# An antibody Fv against a DUF2922 protein from Tissierellia

The starting design is an antibody Fv set against a DUF2922 domain-containing protein from Tissierellia. Its heavy chain (HC) lies mainly across the target's strands, while its light chain (LC) mostly meets a hydrophobic loop. All structures here are modeled, so every effect on binding is a prediction and not a measurement.

Target: MENAKLQMIFKNEEDRRVTFSVDDPKDDLTGEEVRNTMDTIVDTNVFFSAGGNIILPTGARIIRTTIEEMEI

Starting design: VH: QVQLVQSGAEVKKPGASVKVSCKGSGRDIYIDVLHWVRQAPGQRLEWIGEINLDDGKPYYNQKFKGRVTLTVDISASTAYMELSSLRSEDTAVYYCARPVPELEYLNPFGVWGQGTLVTVSS VL: DVVMTQSPLSLPVTPGEPASISCRSSQSLSNSNGQKGLNWYLQKPGQSPQLLIYGASNRYSGVPDRFSGSGSGTDFTLKISRVEAEDVGVYYCMQVSGSSFTFGQGTKVEIK

The predicted pose of the binder on its target:
């Protein structure tokens, strides 16, 4: 079974890392779609961030995990 | 199942330094920010600071700034907390902890290390 | 720093009865979107803390539904509808809105 998570990584006003994770992103998600979402998160500034507002997208990644069952 | 495994108990004299390690293990190999918390005997929990495991950038509780250093060895999935100029009031259990992955922006610490007792006595 | 004040500090409870723990902050923990930087932990005797409630009112995975959280702004409550023997320990609120995170004093829940 394969699981996938999208991480969107930002810096806030105190130069601290803030990460938002989304389970099961669509298979054909593009970097442009992700960046547009991240820009919207910064522009709307509606998400919680300790010590200050989110101000800068710094990266994104998809984490995939697979499990292979071994016969014994 | 993610685990955080810390180094063993330490006994130190006043004025010395201590370095506690915290290693991530288990199926979830992704730790993006690691936090440190301590608890002196009979006292409340006290947040020490955090470190971004991607770039090694720390952020400290101002109470500890100047005495604490947080570092990471990214290749070993191991973080370190060093506290210098130890005093008797630094006697505490030191924990590493990480936020729940889907909830990082609220910093709910879902995984905690087992704790490291640091005793400072003359 | 945001000061967190818990009450009561000691709470002896008869098994099966409800328990209620108050946590008050020196400044608002809510943002304009209604999100709340307040988390609750239980530290059982001899153990590391364990997460119970995040964002003031959301139960963490595996936490029994007898635990509930509520509140906003500066005033928050953790309730246990029917205390069980395994619920013994010290309960802490933690604020994550400020630049430094701070905990309440703790509330020791014990069976009388």
């Amino acid at each position: 079974m394969e699981n996938a998570k999208l991480q969107m990584i930002f810096k806030n006003e105190e130069d601290r890392r803030v990460t938002f994770s989304v389970d099961d992103p669509k298979d054909d998600l593009t970097g442009e779609e992700v960046r547009n979402t991240m820009d919207t998160i910064v522009d709307t500034n509606v998400f919680f961030s300790a010590g200050g507002n989110i101000i800068l997208p710094t990266g994104a990644r998809i984490i995939r995990t697979t499990i292979e069952e071994m016969e014994i | 199942q993610v685990q955080l495994v810390q180094s063993g108990a330490e006994v130190k004299k006043p004025g010395a330094s201590v370095k506690v390690s915290c290693k991530g293990s288990g199926r979830d190999i992704y730790i993006d920010v690691l936090h440190w918390v301590r608890q002196a005997p009979g006292q409340r929990l006290e947040w020490i600071g955090e470190i971004n495991l991607d770039d090694g950038k720390p952020y400290y509780n101002q109470k500890f700034k100047g005495r604490v250093t947080l570092t990471v060895d990214i290749s070993a999935s191991t973080a370190y907390m060093e506290l210098s100029s130890l005093r008797s009031e630094d006697t505490a259990v030191y924990y590493c902890a990480r936020p729940v992955p889907e909830l990082e922006y609220l910093n709910p610490f879902g995984v905690w290390g087992q704790g490291t007792l640091v005793t400072v006595s003359s | 720093d945001v000061v967190m004040t818990q009450s009561p500090l000691s709470l002896p409870v008869t098994p099966g009865e409800p328990a209620s723990i108050s946590c008050r902050s020196s400044q608002s923990l809510s943002n304009s979107n209604g999100q709340k930087g307040l988390n609750w932990y239980l530290q059982k005797p001899g153990q590391s803390p364990q997460l119970l409630i995040y964002g003031a009112s959301n139960r963490y995975s595996g936490v029994p539904d007898r635990f509930s959280g509520s509140g906003s702004g500066t005033d928050f409550t953790l309730k246990i509808s029917r205390v069980e023997a395994e619920d013994v320990g010290v309960y802490y609120c933690m604020q994550v809105s400020g630049s430094s995170f701070t905990f309440g004093q703790g509330t020791k829940v014990e069976i009388k």

Numbering is sequential along each chain, and binder residues are marked HC or LC. Acidic HC D32, E50 and D54 face the target's R16, R17 and R61, and side chains from both chains gather around target F48. Each round makes substitutions in the reference, the best design so far.

## The HC loops on the target's strands

What happens with HC E to Q at position 104 and Y to M at position 105?

Predicted binding is about the same, and the reference stays. HC Q104 still touches target T19 but loses a hydrogen bond to S21. HC M105 keeps target F20 and trades F48 for V18 and F47, suggesting that this patch accepts a flexible hydrophobic side chain.

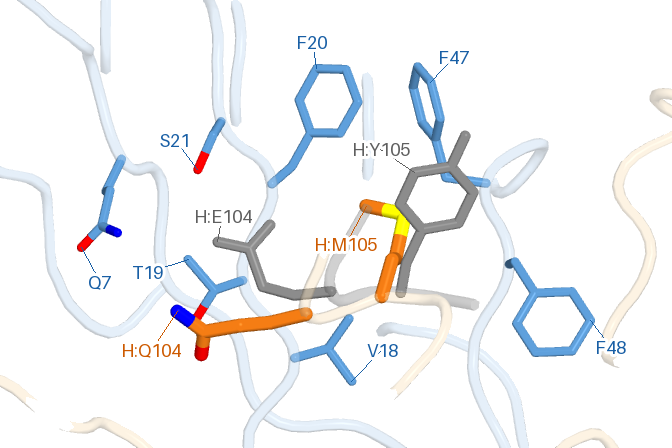
HC Y105M and E104Q near target T19, F20 and F48, with old side chains gray, new ones orange and target residues blue. Each close-up shows one of several predicted models, with close polar atoms joined by dashes; the description keeps to bonds found in a majority of the models.

How do HC D to Q at position 32 and E to K at position 102 fare?

Predicted affinity decreases. Neutral HC Q32 gives up the salt bridge to target R17 and the hydrogen bond to T19, bonding to R61 instead. HC K102 switches its salt bridge from target K5 to D23 but still has a like charge nearby, so the lost R17 pairing may be the greater cost.

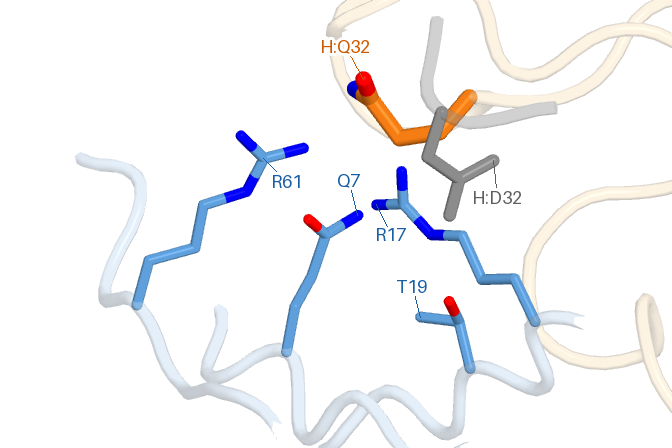
HC D32Q near target R17, T19 and R61.

What about HC Y to D at position 59 with LC G to E at position 37?

The variant ranks far lower and cannot be placed reliably on the target. HC Y59 had hydrogen-bonded to target E14, which aspartate might repel. LC E37 could also force a charge against the nonpolar target F48.

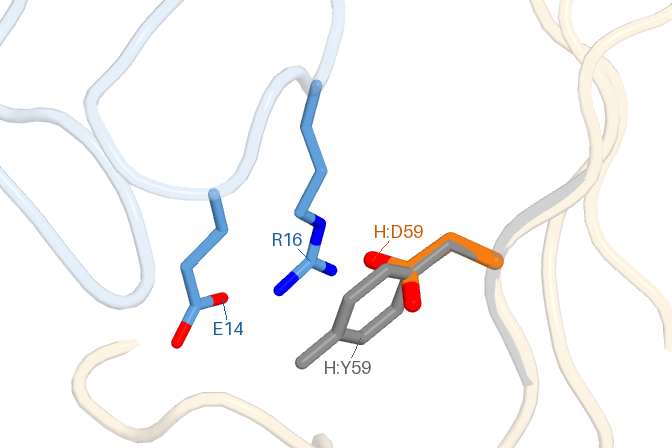
HC Y59D, overlaid on the reference pose, near target E14 and R16.

What follows from HC Y to Q at position 30 and D to Y at position 54?

Computed binding goes down. HC Q30 loses the tyrosine's contact with target I63, and HC Y54 rests against target R17 and R61 without the former salt bridges. Either loss could contribute.

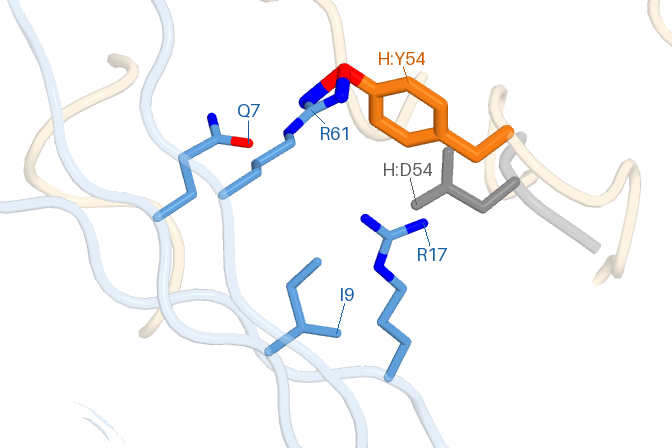
HC D54Y near target R17 and R61.

## Around target R16, R17 and T19

What comes of HC Y to H at position 59 and LC S to A at position 97?

Predicted binding is stronger, and this variant becomes the reference. The smaller HC H59 hydrogen-bonds to target R16 in place of E14. LC A97 keeps both the contact with target F48 and the backbone bond to G51, which needs no hydroxyl. Histidine looks the likelier contributor, though neither substitution is tested alone.

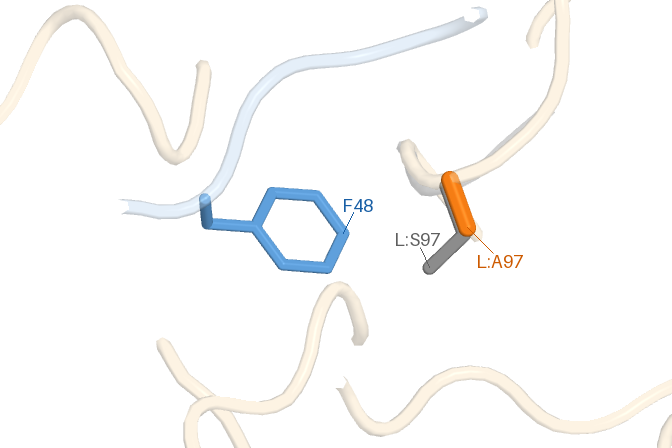
LC S97A beside target F48.

How does the design respond to HC E to N at position 104 and LC G to I at position 37?

The pair is expected to reduce affinity. HC N104 gains a hydrogen bond to the backbone of target T19. LC I37 presses against target F48, but HC L106 and LC Q35 stop packing there, so the added bulk may displace its neighbors.

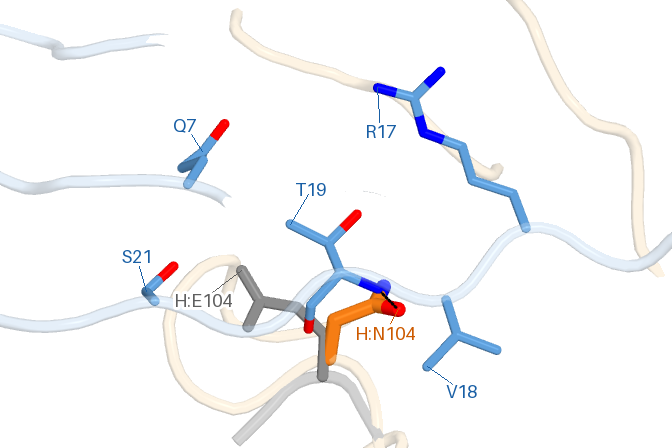
HC E104N near target T19 and S21.

What if HC I to Q at position 31 accompanies D to Y at position 54?

Computed binding is essentially level, and the reference stays. Neither residue at HC 31 holds a steady contact, and HC Y54 gives up its salt bridges and only grazes target R17. The contacts do not explain why that loss is tolerated here.

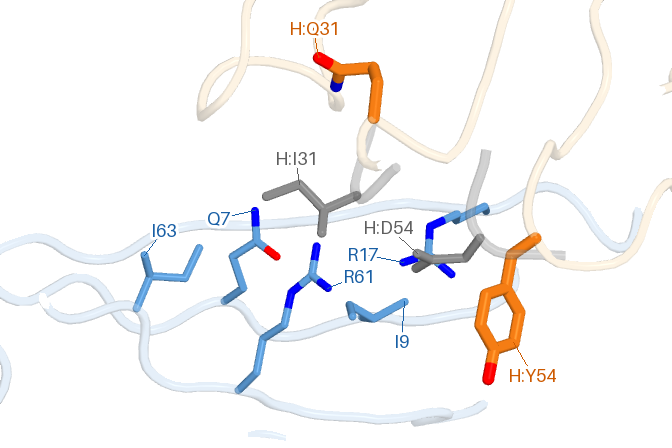
HC D54Y and I31Q near target R17, R61 and I63.

Where do HC I to V at position 31 and H to Y at position 59 leave the design?

It ranks lower. HC V31 only brushes target Q7 and R61. HC Y59 moves its hydrogen bond from target R16 back to E14, and HC D55 loses a salt bridge to target K11, suggesting that histidine suits this loop better.

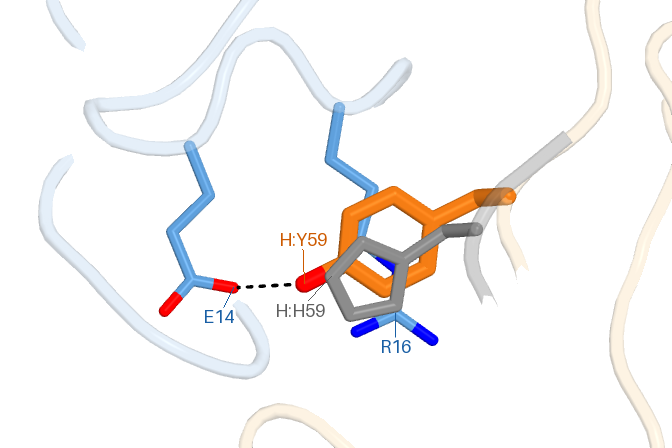
HC H59Y beside target E14 and R16.

## The F48 loop and the neighboring strands

What is the effect of LC N to D at position 31 and V to K at position 96?

Predicted affinity decreases sharply. Both positions keep their contacts, but HC L106 comes off target F48 and HC E102 loses its salt bridge to target K5. Placing charges beside the F48 ring probably carries a cost, since they must shed water.

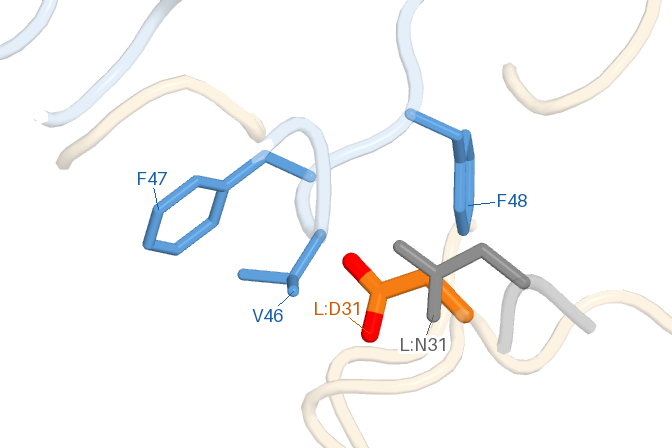
LC N31D near target V46, F47 and F48.

How about HC E to W at position 50 and Y to W at position 105?

Predicted binding is much weaker, with no dependable pose. HC W50 cannot keep the salt bridge to target R16, and HC W105 may be too large for the space by target F20 and F48.

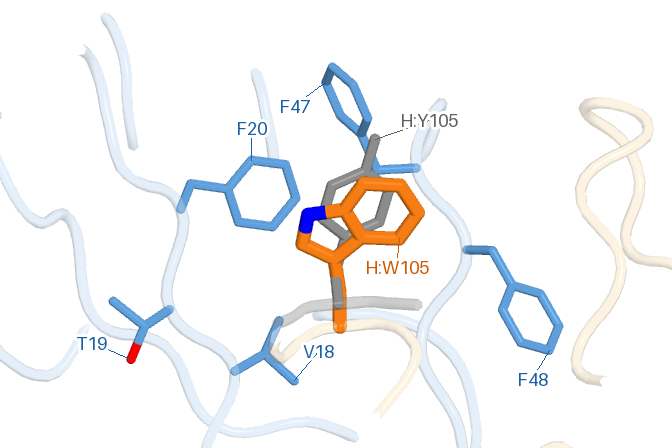
HC Y105W near target F20, F47 and F48.

What do LC L to I at position 29 and Q to H at position 35 do?

Predicted affinity hardly moves, and neither is kept. LC I29, like the leucine, only skims target F48. LC H35 preserves the packing against target F47 and F48 and the hydrogen bond to the F48 backbone, adding one to V46. Histidine appears able to do glutamine's job.

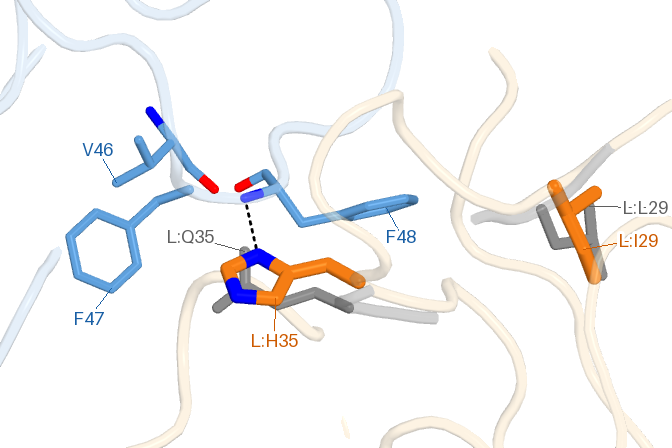
LC Q35H and L29I near target V46, F47 and F48.

What results from HC V to W at position 33 and LC N to G at position 33?

Computed binding goes down steeply. LC G33 loses the hydrogen bond and most of the contact with target V46. HC W33 still meets target R17, but its bulk may explain why nearby contacts shift, with HC D55 turning from target K11 to R17.

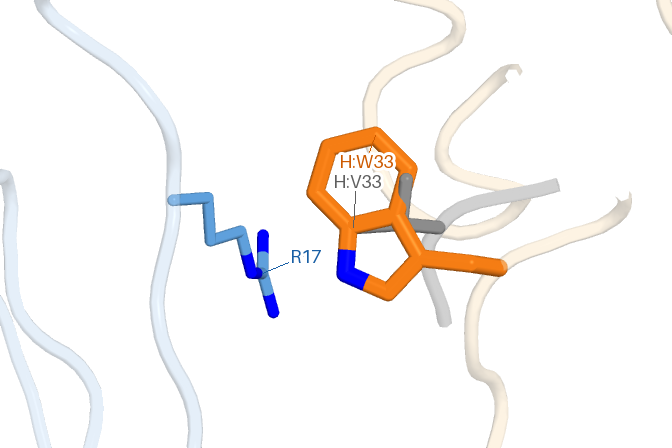
HC V33W beside target R17.

And HC H to Y at position 59 with LC Q to K at position 35?

Predicted binding is weaker. HC Y59 again bonds to target E14 instead of R16, and HC D55 again loses target K11. LC K35 still lies against target F48 but drops the backbone hydrogen bond and the F47 contact, so both substitutions may cost something.

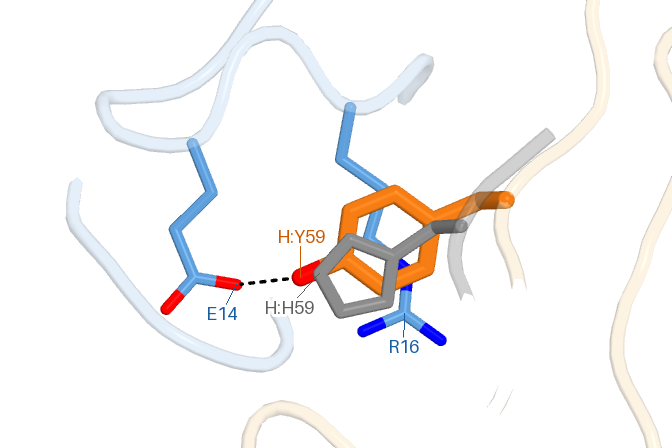
HC H59Y near target E14 and R16.

## The arginine patch and the surrounding loops

How do HC D to E at position 54 and LC K to N at position 36 compare with the reference?

Predicted affinity increases, and both are carried forward. HC E54 keeps the salt bridges to target R17 and R61, and LC 36 stays at the fringe of target F48. Longer reach or the removal of a charge near the ring might help, but the unchanged contacts do not settle it.

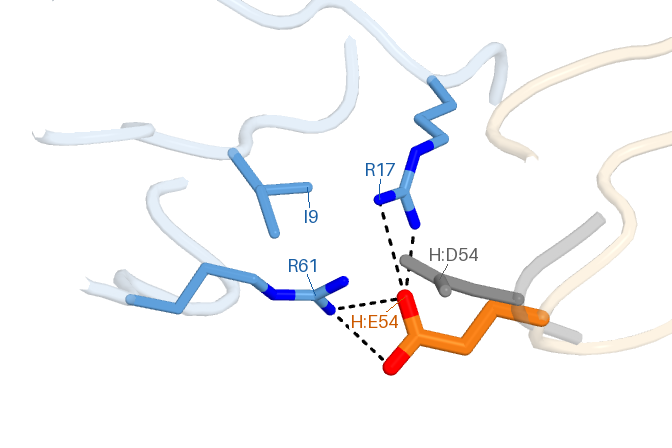
HC D54E near target I9, R17 and R61.

What happens with HC D to S at position 28 and P to L at position 99?

This variant ranks higher and becomes the reference. Neither position contacts the target steadily, before or after. However, HC Y105 gains a backbone hydrogen bond with target T19 and LC F101 reaches target R16, suggesting an indirect effect on loop shape.

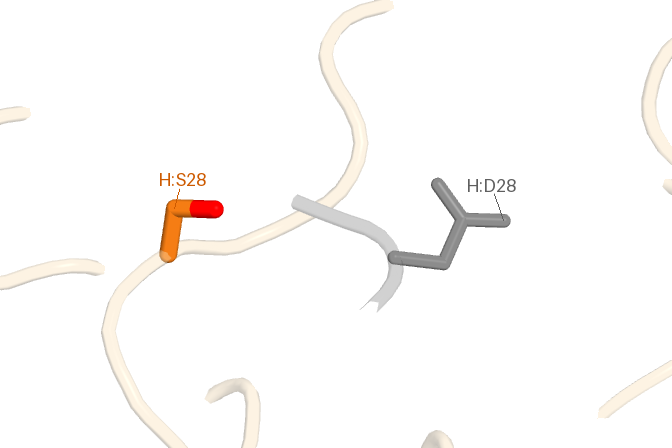
HC D28S, with the earlier binder overlaid on the new pose and no target residue close enough to draw.

What about HC L to G at position 106 with LC G to S at position 98?

These are expected to reduce affinity greatly, and the pose becomes uncertain. HC G106 has no side chain to lay against target F48. LC G98 sits close to target R16, A50 and G51, where even serine may not fit.

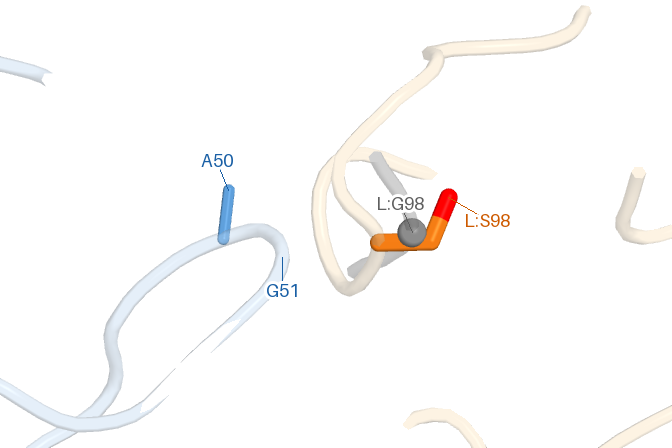
LC G98S, overlaid on the reference pose, near target A50 and G51.

How do HC H to D at position 59 and LC N to L at position 33 fare?

Predicted binding is far weaker, and no reliable placement emerges. As before, HC D59 may be repelled by target E14, and it lacks a ring to rest against R16. LC L33 could also disturb the fit at target V46.

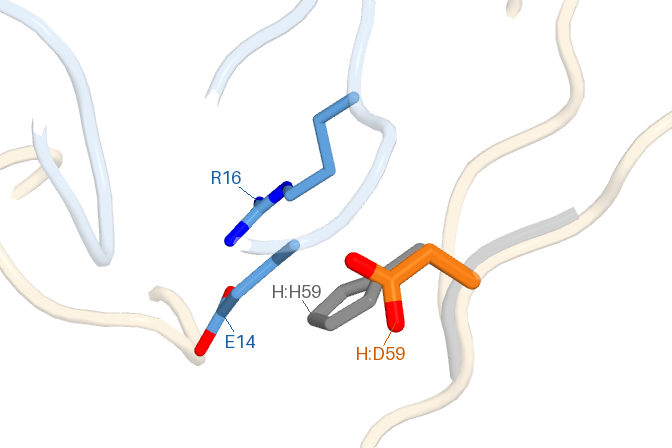
HC H59D, overlaid on the reference pose, near target E14 and R16.

## The whole interface

The best design ranks far higher than the start. It carries HC S28, E54, H59 and L99, with LC N36 and A97.

Best design: VH: QVQLVQSGAEVKKPGASVKVSCKGSGRSIYIDVLHWVRQAPGQRLEWIGEINLEDGKPHYNQKFKGRVTLTVDISASTAYMELSSLRSEDTAVYYCARLVPELEYLNPFGVWGQGTLVTVSS VL: DVVMTQSPLSLPVTPGEPASISCRSSQSLSNSNGQNGLNWYLQKPGQSPQLLIYGASNRYSGVPDRFSGSGSGTDFTLKISRVEAEDVGVYYCMQVAGSSFTFGQGTKVEIK

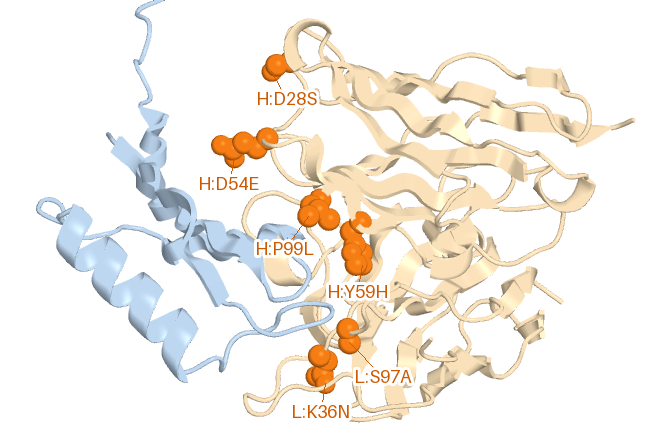
The whole complex, with the target pale blue, the binder pale orange and side chains that differ from the start as orange spheres.

What does this target want from a binder?

The predictions favor acidic partners for its arginines: HC D32 for R17, HC E50 for R16 and HC E54 for R17 and R61, although one variant tolerates tyrosine at HC 54. At HC 59 they favor histidine over tyrosine. Around target F48, they favor hydrophobic HC Y105 and L106 and a small residue at LC 97, with neutral polar LC N31, N33 and Q35 along the target's loop.

Because the substitutions come in pairs, individual effects remain inferences. With that caution, the predictions argue against aspartate at HC 59, new charges beside target F48, tryptophan at HC 33, 50 or 105, replacing the glycines at LC 37 and 98, and trimming HC L106 or LC N33 to glycine.